# Nanobody side chains at the surface of a DUF488 protein

The target is a bacterial protein of the DUF488 family, and the sequence used here may represent a single domain. The binding site spans two helices, nearby loops and the stretch at the start of the chain, mixing nonpolar patches with several aspartates.

Target sequence: MMGRMVALARVYDEVTDAGALRVLVDRLWPRGVRRDDPRVGQWLPEVAPSNELRRWYGHRAEEYDEFARRYAQELADGDARIAFHRLAALAHAEPVTLVTATREVDLSHLTVLAGLLDARDDA

Starting nanobody sequence: EVQLVESGGGLVQPGRSLTLSCAASGSSIRFLKLGWYRQAPGKQRELVAIIYGSGTDYADSVKGRFTISRDNAKNSIYLQMNSLRPEDTALYYCARISYTKKGRNYWGQGTQVTVSS

Co-folded model of the target and the binder:
Amino acid sequence: MMGRMVALARVYDEVTDAGALRVLVDRLWPRGVRRDDPRVGQWLPEVAPSNELRRWYGHRAEEYDEFARRYAQELADGDARIAFHRLAALAHAEPVTLVTATREVDLSHLTVLAGLLDARDDA
Amino acid sequence: EVQLVESGGGLVQPGRSLTLSCAASGSSIRFLKLGWYRQAPGKQRELVAIIYGSGTDYADSVKGRFTISRDNAKNSIYLQMNSLRPEDTALYYCARISYTKKGRNYWGQGTQVTVSS
């Protein structure tokens, strides 16, 4: 189980996950972060929520359930689905940390990704 | 603002089993990190088990004996406790756990488990 659960981190926080593959899953590059910054790792912007969904959500806690539902729908289709499958393959192969610039990680799209990546059930 | 209510505690004999339940309301638990903690008299509260997605992890002292599970349709999590020992006696709390070290956890009121002859 360890090493198969993805970890979640904010890009601006201290790195504590030595050895994990870090994957930035924001659509936009983080402000104030150099392209060679080791906190970022790989960049997979295509898995991020659409700009429309992101702007609508605004990380308001009362909208989290609806955000999660709509984001899961985006991940089931189109380019987001392709990107999600690539992310799932990475997470299957090695320990992964999902990285975001978002201040409130617990209200972020990372939580939805983590849940979907671990939902490998036959249902 | 998820609210968590534990149930299922009681007095049981060593070697027996017990299932704890935690019903959540106010928010869907589907993508939340949740878990069980326990606090024995005179001791600090300790993590017992965590679940998010299909992933789980356990304290060494309960591995192989306890199983955490989630039922999204009932918006609930469970702790199946087998081969109970007197050392498992504690107040058991359901918790919504932050994904980060800096985040705030949210707690239920707890349910008492007493393992005694």

All complexes described here are models, and the outcomes drawn from them are predictions, not measurements. Residues are numbered sequentially along each chain, without an antibody numbering scheme.

In the starting binder, CDR1 lays Phe31 against the target's helices, while Ser27 and the backbone of Ser28 hydrogen-bond to target Asp65. CDR2 meets target Met5, Val6 and Asp118. CDR3 gathers Arg96, Ser98 and Tyr99 around target Asp106. Every substitution is in the binder, and each mutant is built from the running best and compared with it.

## CDR2 beside the target's N-terminal stretch

What follows from changing tyrosine 52 to glutamine? Predicted affinity increases greatly. Like the tyrosine, Gln52 rests against target Met5 and hydrogen-bonds to the backbone of target Val6, but it also bonds to target Asp118. A flexible amide can both donate and accept hydrogen bonds, which probably suits it to linking these parts of the site. Although binder Tyr99 stops packing against target Asp106, this mutant becomes the running best.

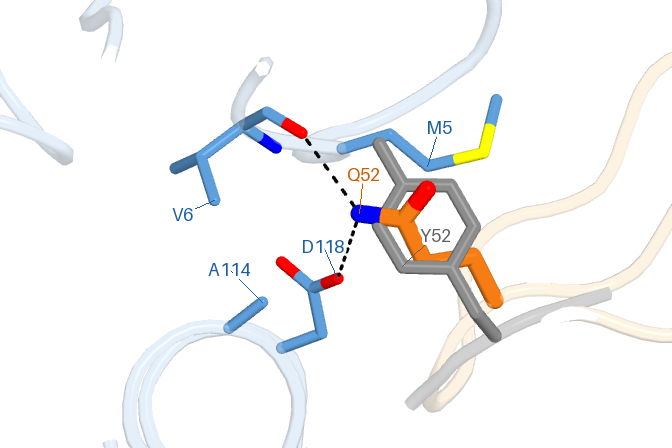
Tyrosine 52 to glutamine, with the old side chain in gray, the new one in orange, and target Met5, Val6, Ala114 and Asp118 in blue. In every panel, a dashed line is a polar contact in that particular model; the description keeps to bonds found in a majority of the models.

How does the binder fare with glutamine 52 to histidine and glycine 55 to serine? The pair is predicted to weaken binding severely. Gly55 only grazes target Met2 and Met5, whereas Gln52 links target Val6 and Asp118, so losing the amide is a plausible cause. The mutant has no reliably modeled position on the target, however, and the two effects cannot be separated.

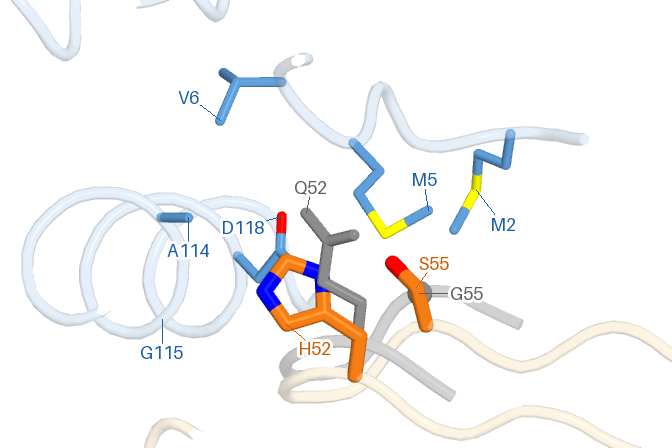
Glutamine 52 to histidine and glycine 55 to serine, near target Met2, Met5, Val6 and Asp118.

## CDR3 around target Asp106

What does changing tyrosine 99 to lysine do? Predicted binding is sharply reduced. The tyrosine lies against target Leu8 and Thr111, and its backbone bonds to target Asp106. The lysine's contacts are uncertain because the complex cannot be modeled with confidence, but a flexible, charged chain is probably a poor replacement for a ring on this largely nonpolar patch.

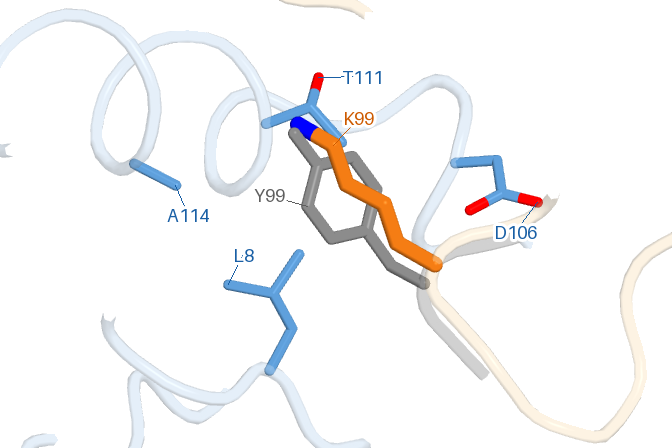
Tyrosine 99 to lysine, with target Leu8, Asp106, Thr111 and Ala114.

And arginine 96 to lysine together with tyrosine 99 to methionine? This mutant is far inferior by the score, and its placement is unresolved. In the running best, Arg96 forms a salt bridge with target Asp106. Lysine keeps the charge and methionine offers a nonpolar surface, so the result suggests that shape also matters at one or both positions.

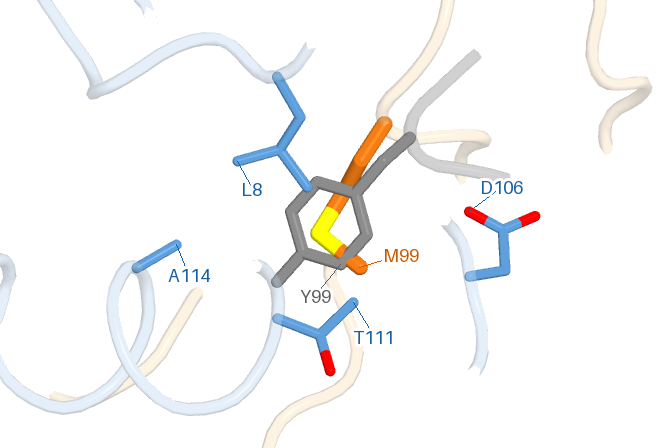
Tyrosine 99 to methionine, beside target Leu8, Asp106, Thr111 and Ala114.

## The CDR2 flank and the CDR3 contacts

Does changing aspartate 57 to glutamate make a difference? Predicted binding is essentially unchanged. The aspartate only brushes target Met1 and Met5, while the longer glutamate reaches far enough to pack against Met5. That added contact brings no clear benefit, and Asp57 stays.

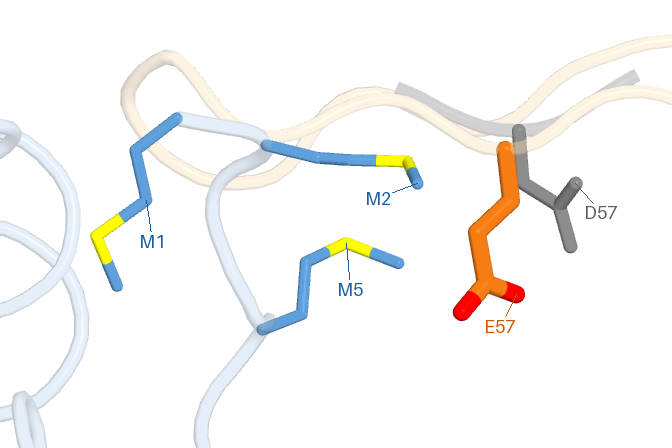
Aspartate 57 to glutamate, near target Met1, Met2 and Met5.

What comes of combining glutamine 52 to phenylalanine, threonine 56 to tryptophan and serine 98 to asparagine? Predicted affinity decreases steeply, and no dependable complex emerges. Phenylalanine cannot reproduce the side-chain hydrogen bonds of Gln52, tryptophan adds bulk where Thr56 scarcely meets the target, and asparagine may disturb the bond from Ser98 to target Asp106. Any of these could contribute.

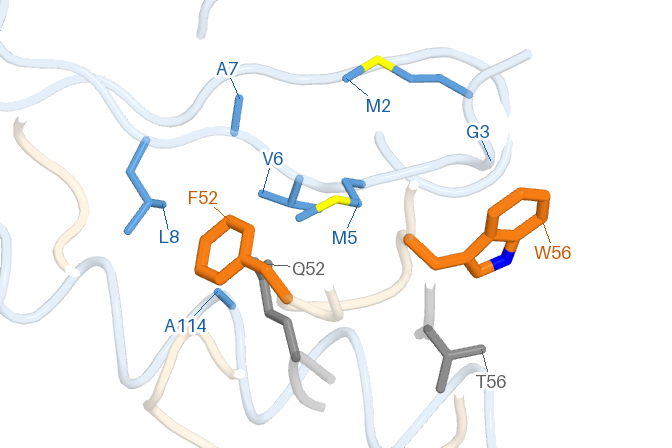
Glutamine 52 to phenylalanine and threonine 56 to tryptophan, with target residues including Met2, Met5, Val6 and Ala114.

How do glutamine 52 to histidine, aspartate 57 to glutamate and tyrosine 99 to phenylalanine perform together? They are predicted to weaken binding. His52 keeps a bond to target Asp118 but leaves target Met5 and Val6, settling against target Ala114 and Gly115 and bonding to the latter's backbone. Phe99 preserves the tyrosine's contacts, and Glu57 meets target Met5 as it does when tested alone. The histidine is therefore the likeliest cause, though it is not isolated.

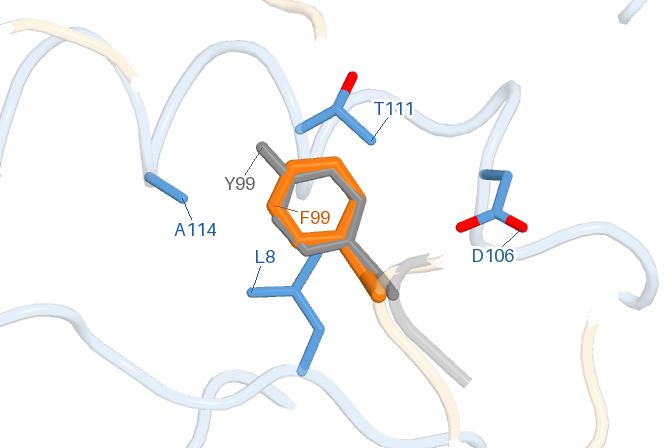
Tyrosine 99 to phenylalanine, with target Leu8, Asp106, Thr111 and Ala114.

What is the effect of threonine 56 to valine? Predicted affinity stays about level. Swapping the hydroxyl for a methyl group leaves only a glancing contact with target Met5, which suggests that the hydroxyl contributes little. Binder Ser54 gains a backbone-to-backbone hydrogen bond with target Asp118, but the running best keeps Thr56.

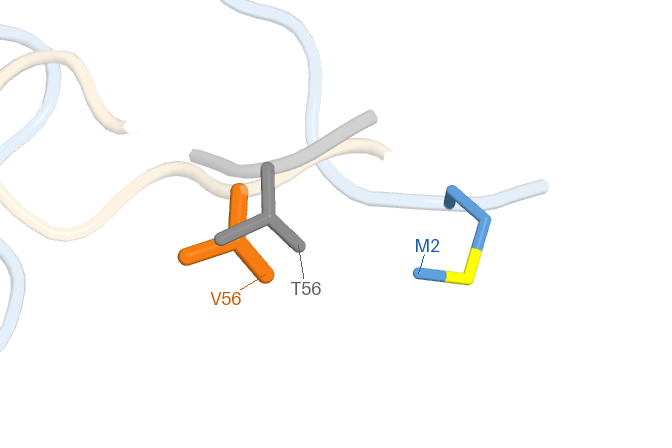
Threonine 56 to valine, near target Met2.

## Facing target Asp65, Asp106 and Asp118

Where does a mutant with serine 28 to lysine, serine 54 to asparagine and serine 98 to tyrosine rank? It is markedly inferior by the score. Before the change, Ser28 bonds through its backbone to target Asp65, Ser54 to the backbone of target Asp118, and Ser98 to target Asp106. A larger side chain might upset one of these close approaches, but the model is too uncertain to show which.

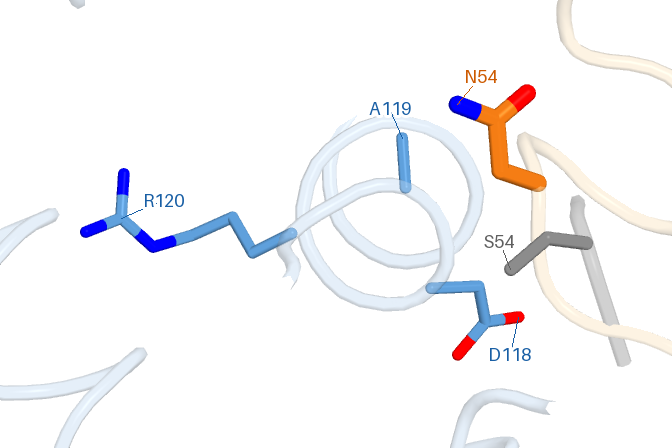
Serine 54 to asparagine, beside target Asp118, Ala119 and Arg120.

What about serine 98 to lysine on its own? Predicted binding is reduced. Lysine might seem a natural partner for target Asp106, yet it merely lies against that residue, losing the serine's hydrogen bond without forming a salt bridge. Binder Tyr99 regains its packing on the same aspartate, which does not make up the difference. A short, well-placed donor appears more useful here than a positive charge.

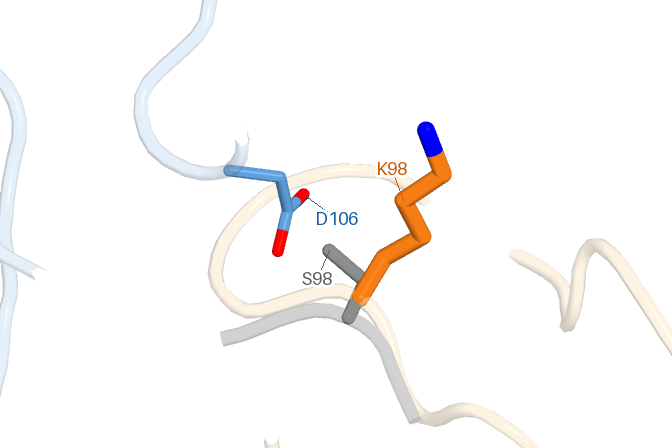
Serine 98 to lysine, next to target Asp106.

What happens with serine 27 to aspartate plus aspartate 57 to arginine? A large decrease in predicted affinity follows, with no trustworthy arrangement of the two chains. Ser27 hydrogen-bonds to target Asp65, so an aspartate in its place could be repelled. Arginine also reverses the charge and adds bulk near target Met1 and Met5, leaving the cause open.

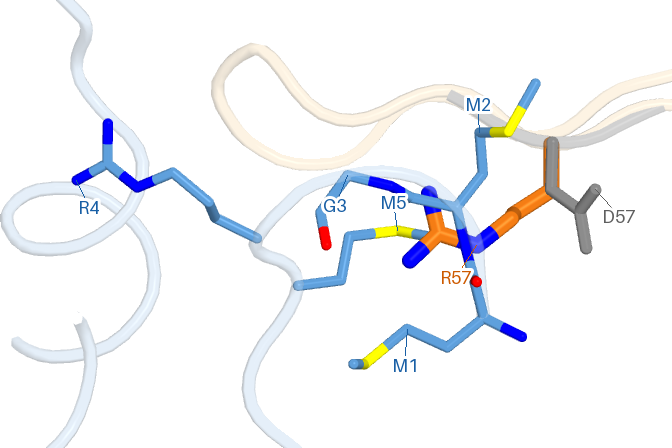
Aspartate 57 to arginine, with the mutant laid onto the earlier design's pose beside target Met1 through Met5.

## CDR2 and its neighboring loops

How does glutamine 52 to phenylalanine behave alone? This substitution is predicted to weaken binding greatly. The mutant cannot be placed with confidence, but its ring has no polar group to offer target Val6 or Asp118. Together with the tyrosine comparison, this suggests that nonpolar packing against target Met5 is not enough at this position.

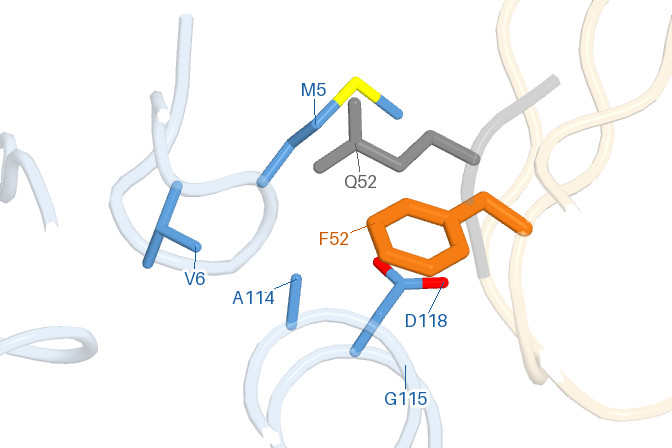
Glutamine 52 to phenylalanine, among target Met5, Val6, Ala114, Gly115 and Asp118.

What results from glutamine 52 to histidine, threonine 56 to tyrosine and threonine 100 to methionine? Predicted binding is heavily reduced. Tyr56 lies against target Met1 and Met2 and bonds to the Met1 backbone, while Met100 keeps the threonine's contact with target Val105. His52 touches target Met5 and Ala114 but makes none of the glutamine's hydrogen bonds. New contacts at a chain end, which is often mobile, may be poor compensation for that loss.

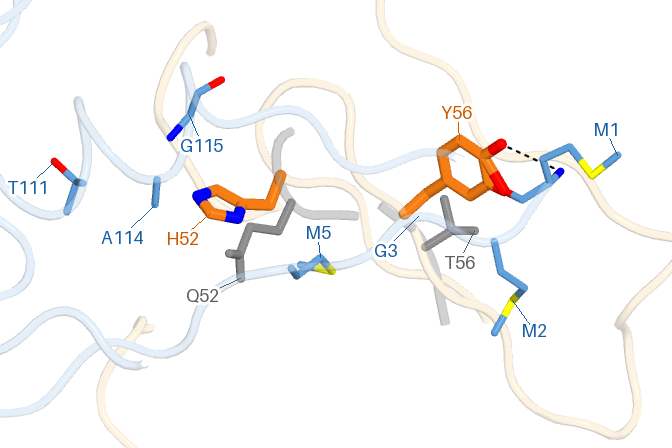
Glutamine 52 to histidine and threonine 56 to tyrosine, with target residues including Met1, Met2, Met5 and Ala114.

How does the design respond to serine 27 to valine, serine 54 to threonine and aspartate 57 to isoleucine? Its predicted affinity decreases. Thr54 retains the bond to the backbone of target Asp118 and adds contact with target Asp122, and Ile57 leans on target Met5. Val27 cannot hydrogen-bond to target Asp65 as the serine does. That is the visible loss, although it need not be the cause.

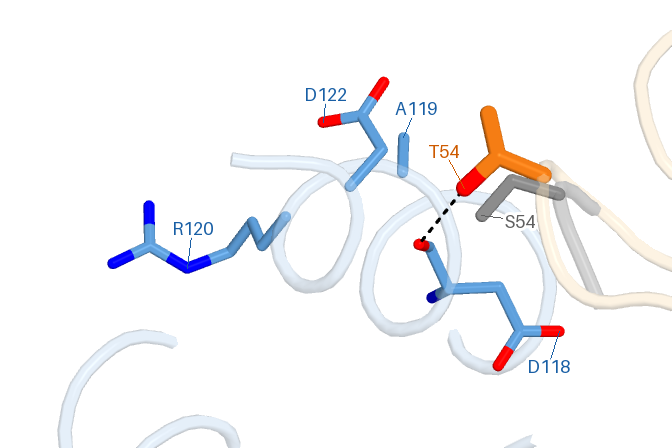
Serine 54 to threonine, near target Asp118, Ala119, Arg120 and Asp122.

What of isoleucine 50 to tyrosine, serine 54 to glutamine and serine 98 to histidine? By the score, this mutant is far inferior, and its contacts cannot be assigned reliably. All three side chains grow, one where Ile50 skims target Met5 and the others where serines bond to target Asp118 and Asp106. Crowding or lost hydrogen bonds are possible explanations.

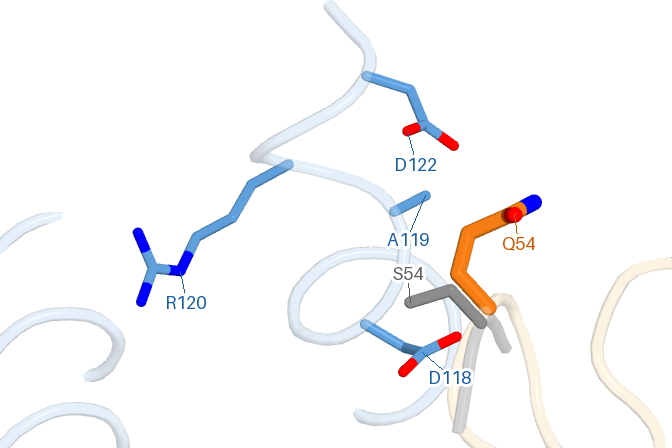
Serine 54 to glutamine, with target Asp118, Ala119, Arg120 and Asp122.

## Along the target's helices

What do leucine 32 to histidine, glycine 55 to serine and tyrosine 99 to phenylalanine do together? They are predicted to strengthen binding. Leu32 has no steady partner, whereas His32 rests against target Tyr64, and Ser55 packs against target Met5, which the glycine hardly reaches. Phe99 keeps the tyrosine's contacts, while binder Ser27 loses its bond to target Asp65. The added packing plausibly explains the gain, though no single substitution can take the credit. All three enter the running best.

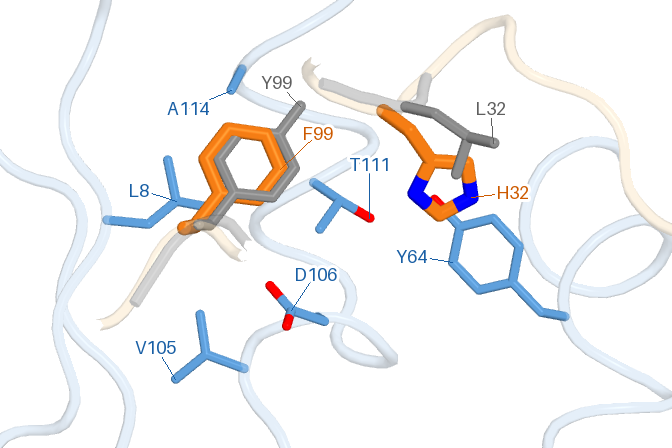
Tyrosine 99 to phenylalanine and leucine 32 to histidine, with target residues including Leu8, Tyr64, Asp106 and Thr111.

How do phenylalanine 31 to isoleucine and histidine 32 to methionine compare? Predicted affinity decreases sharply, and modeling yields no convincing complex. In the running best, Phe31 covers target Ala68, Thr111, Val112, Gly115 and Leu116, while His32 meets target Tyr64. Aliphatic chains may fit these surfaces less well than flat rings, but the two losses are not tested separately.

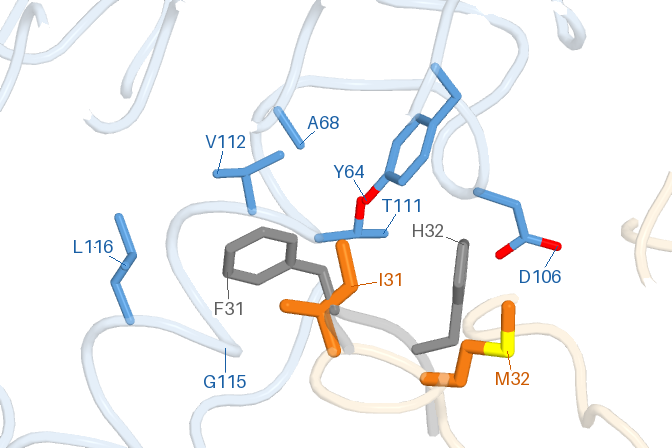
Phenylalanine 31 to isoleucine and histidine 32 to methionine, near target Tyr64, Ala68, Val112 and Leu116.

What follows from serine 54 to arginine with phenylalanine 99 to tyrosine? Predicted binding is improved. Ser54 makes only faint contact with target Asp118 in the running best, whereas the long arginine lies against target Ala119 and bonds to its backbone. Tyr99 keeps the contacts with target Leu8, Thr111 and Asp106 and adds target Ala114. Either substitution or both may be responsible, and both are carried forward.

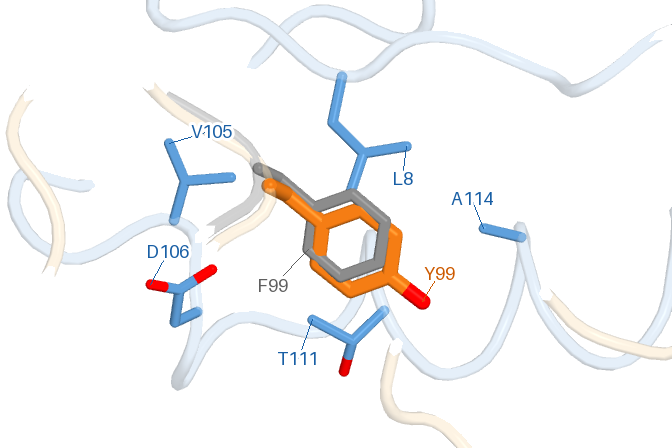
Phenylalanine 99 to tyrosine, with target Leu8, Val105, Asp106, Thr111 and Ala114.

## The whole interface

This last mutant is the best overall, with predicted binding far stronger than that of the starting nanobody. It differs from the start by leucine 32 to histidine, tyrosine 52 to glutamine, serine 54 to arginine and glycine 55 to serine.

Its sequence: EVQLVESGGGLVQPGRSLTLSCAASGSSIRFHKLGWYRQAPGKQRELVAIIQGRSTDYADSVKGRFTISRDNAKNSIYLQMNSLRPEDTALYYCARISYTKKGRNYWGQGTQVTVSS

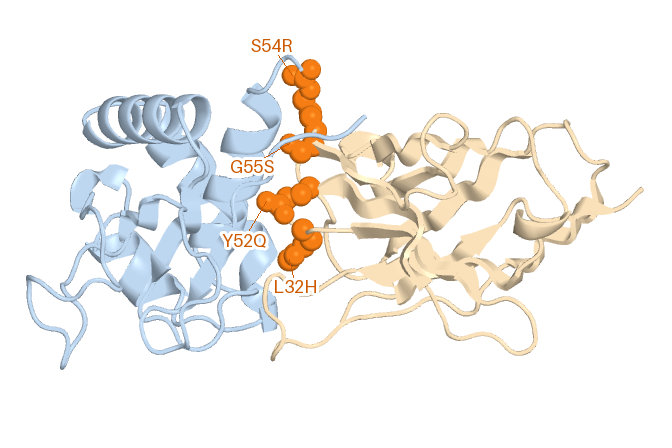
The whole final complex, with the target in pale blue, the binder in pale orange and the side chains that differ from the start as orange spheres.

The complex is modeled with confidence. Away from the substituted positions, it includes binder Ile50 against target Met5, binder Thr100 against target Val105, a backbone bond from binder Ser28 to target Asp65, and a salt bridge from binder Lys102 to target Asp13.

The predictions most clearly favor glutamine at binder position 52, where it packs against target Met5 while linking target Val6 and Asp118. They also favor an aromatic ring at 99, either tyrosine or phenylalanine, over target Leu8 and Thr111, and a small hydrogen-bonding serine at 98 facing target Asp106. On the less direct evidence of combined substitutions, they favor binder Phe31 on the nonpolar helical patch, His32 against target Tyr64, Ser55 against target Met5 and Arg54 reaching target Ala119.

Conservative substitutions at binder positions 56 and 57 make little predicted difference, so an extra contact is not automatically a gain. The predictions argue against rings at 52, lysine at 98 or 99, and replacing both rings at 31 and 32 with aliphatic chains. Acidic as the site is, they favor well-placed hydrogen bonds and fitted rings over positive charge alone.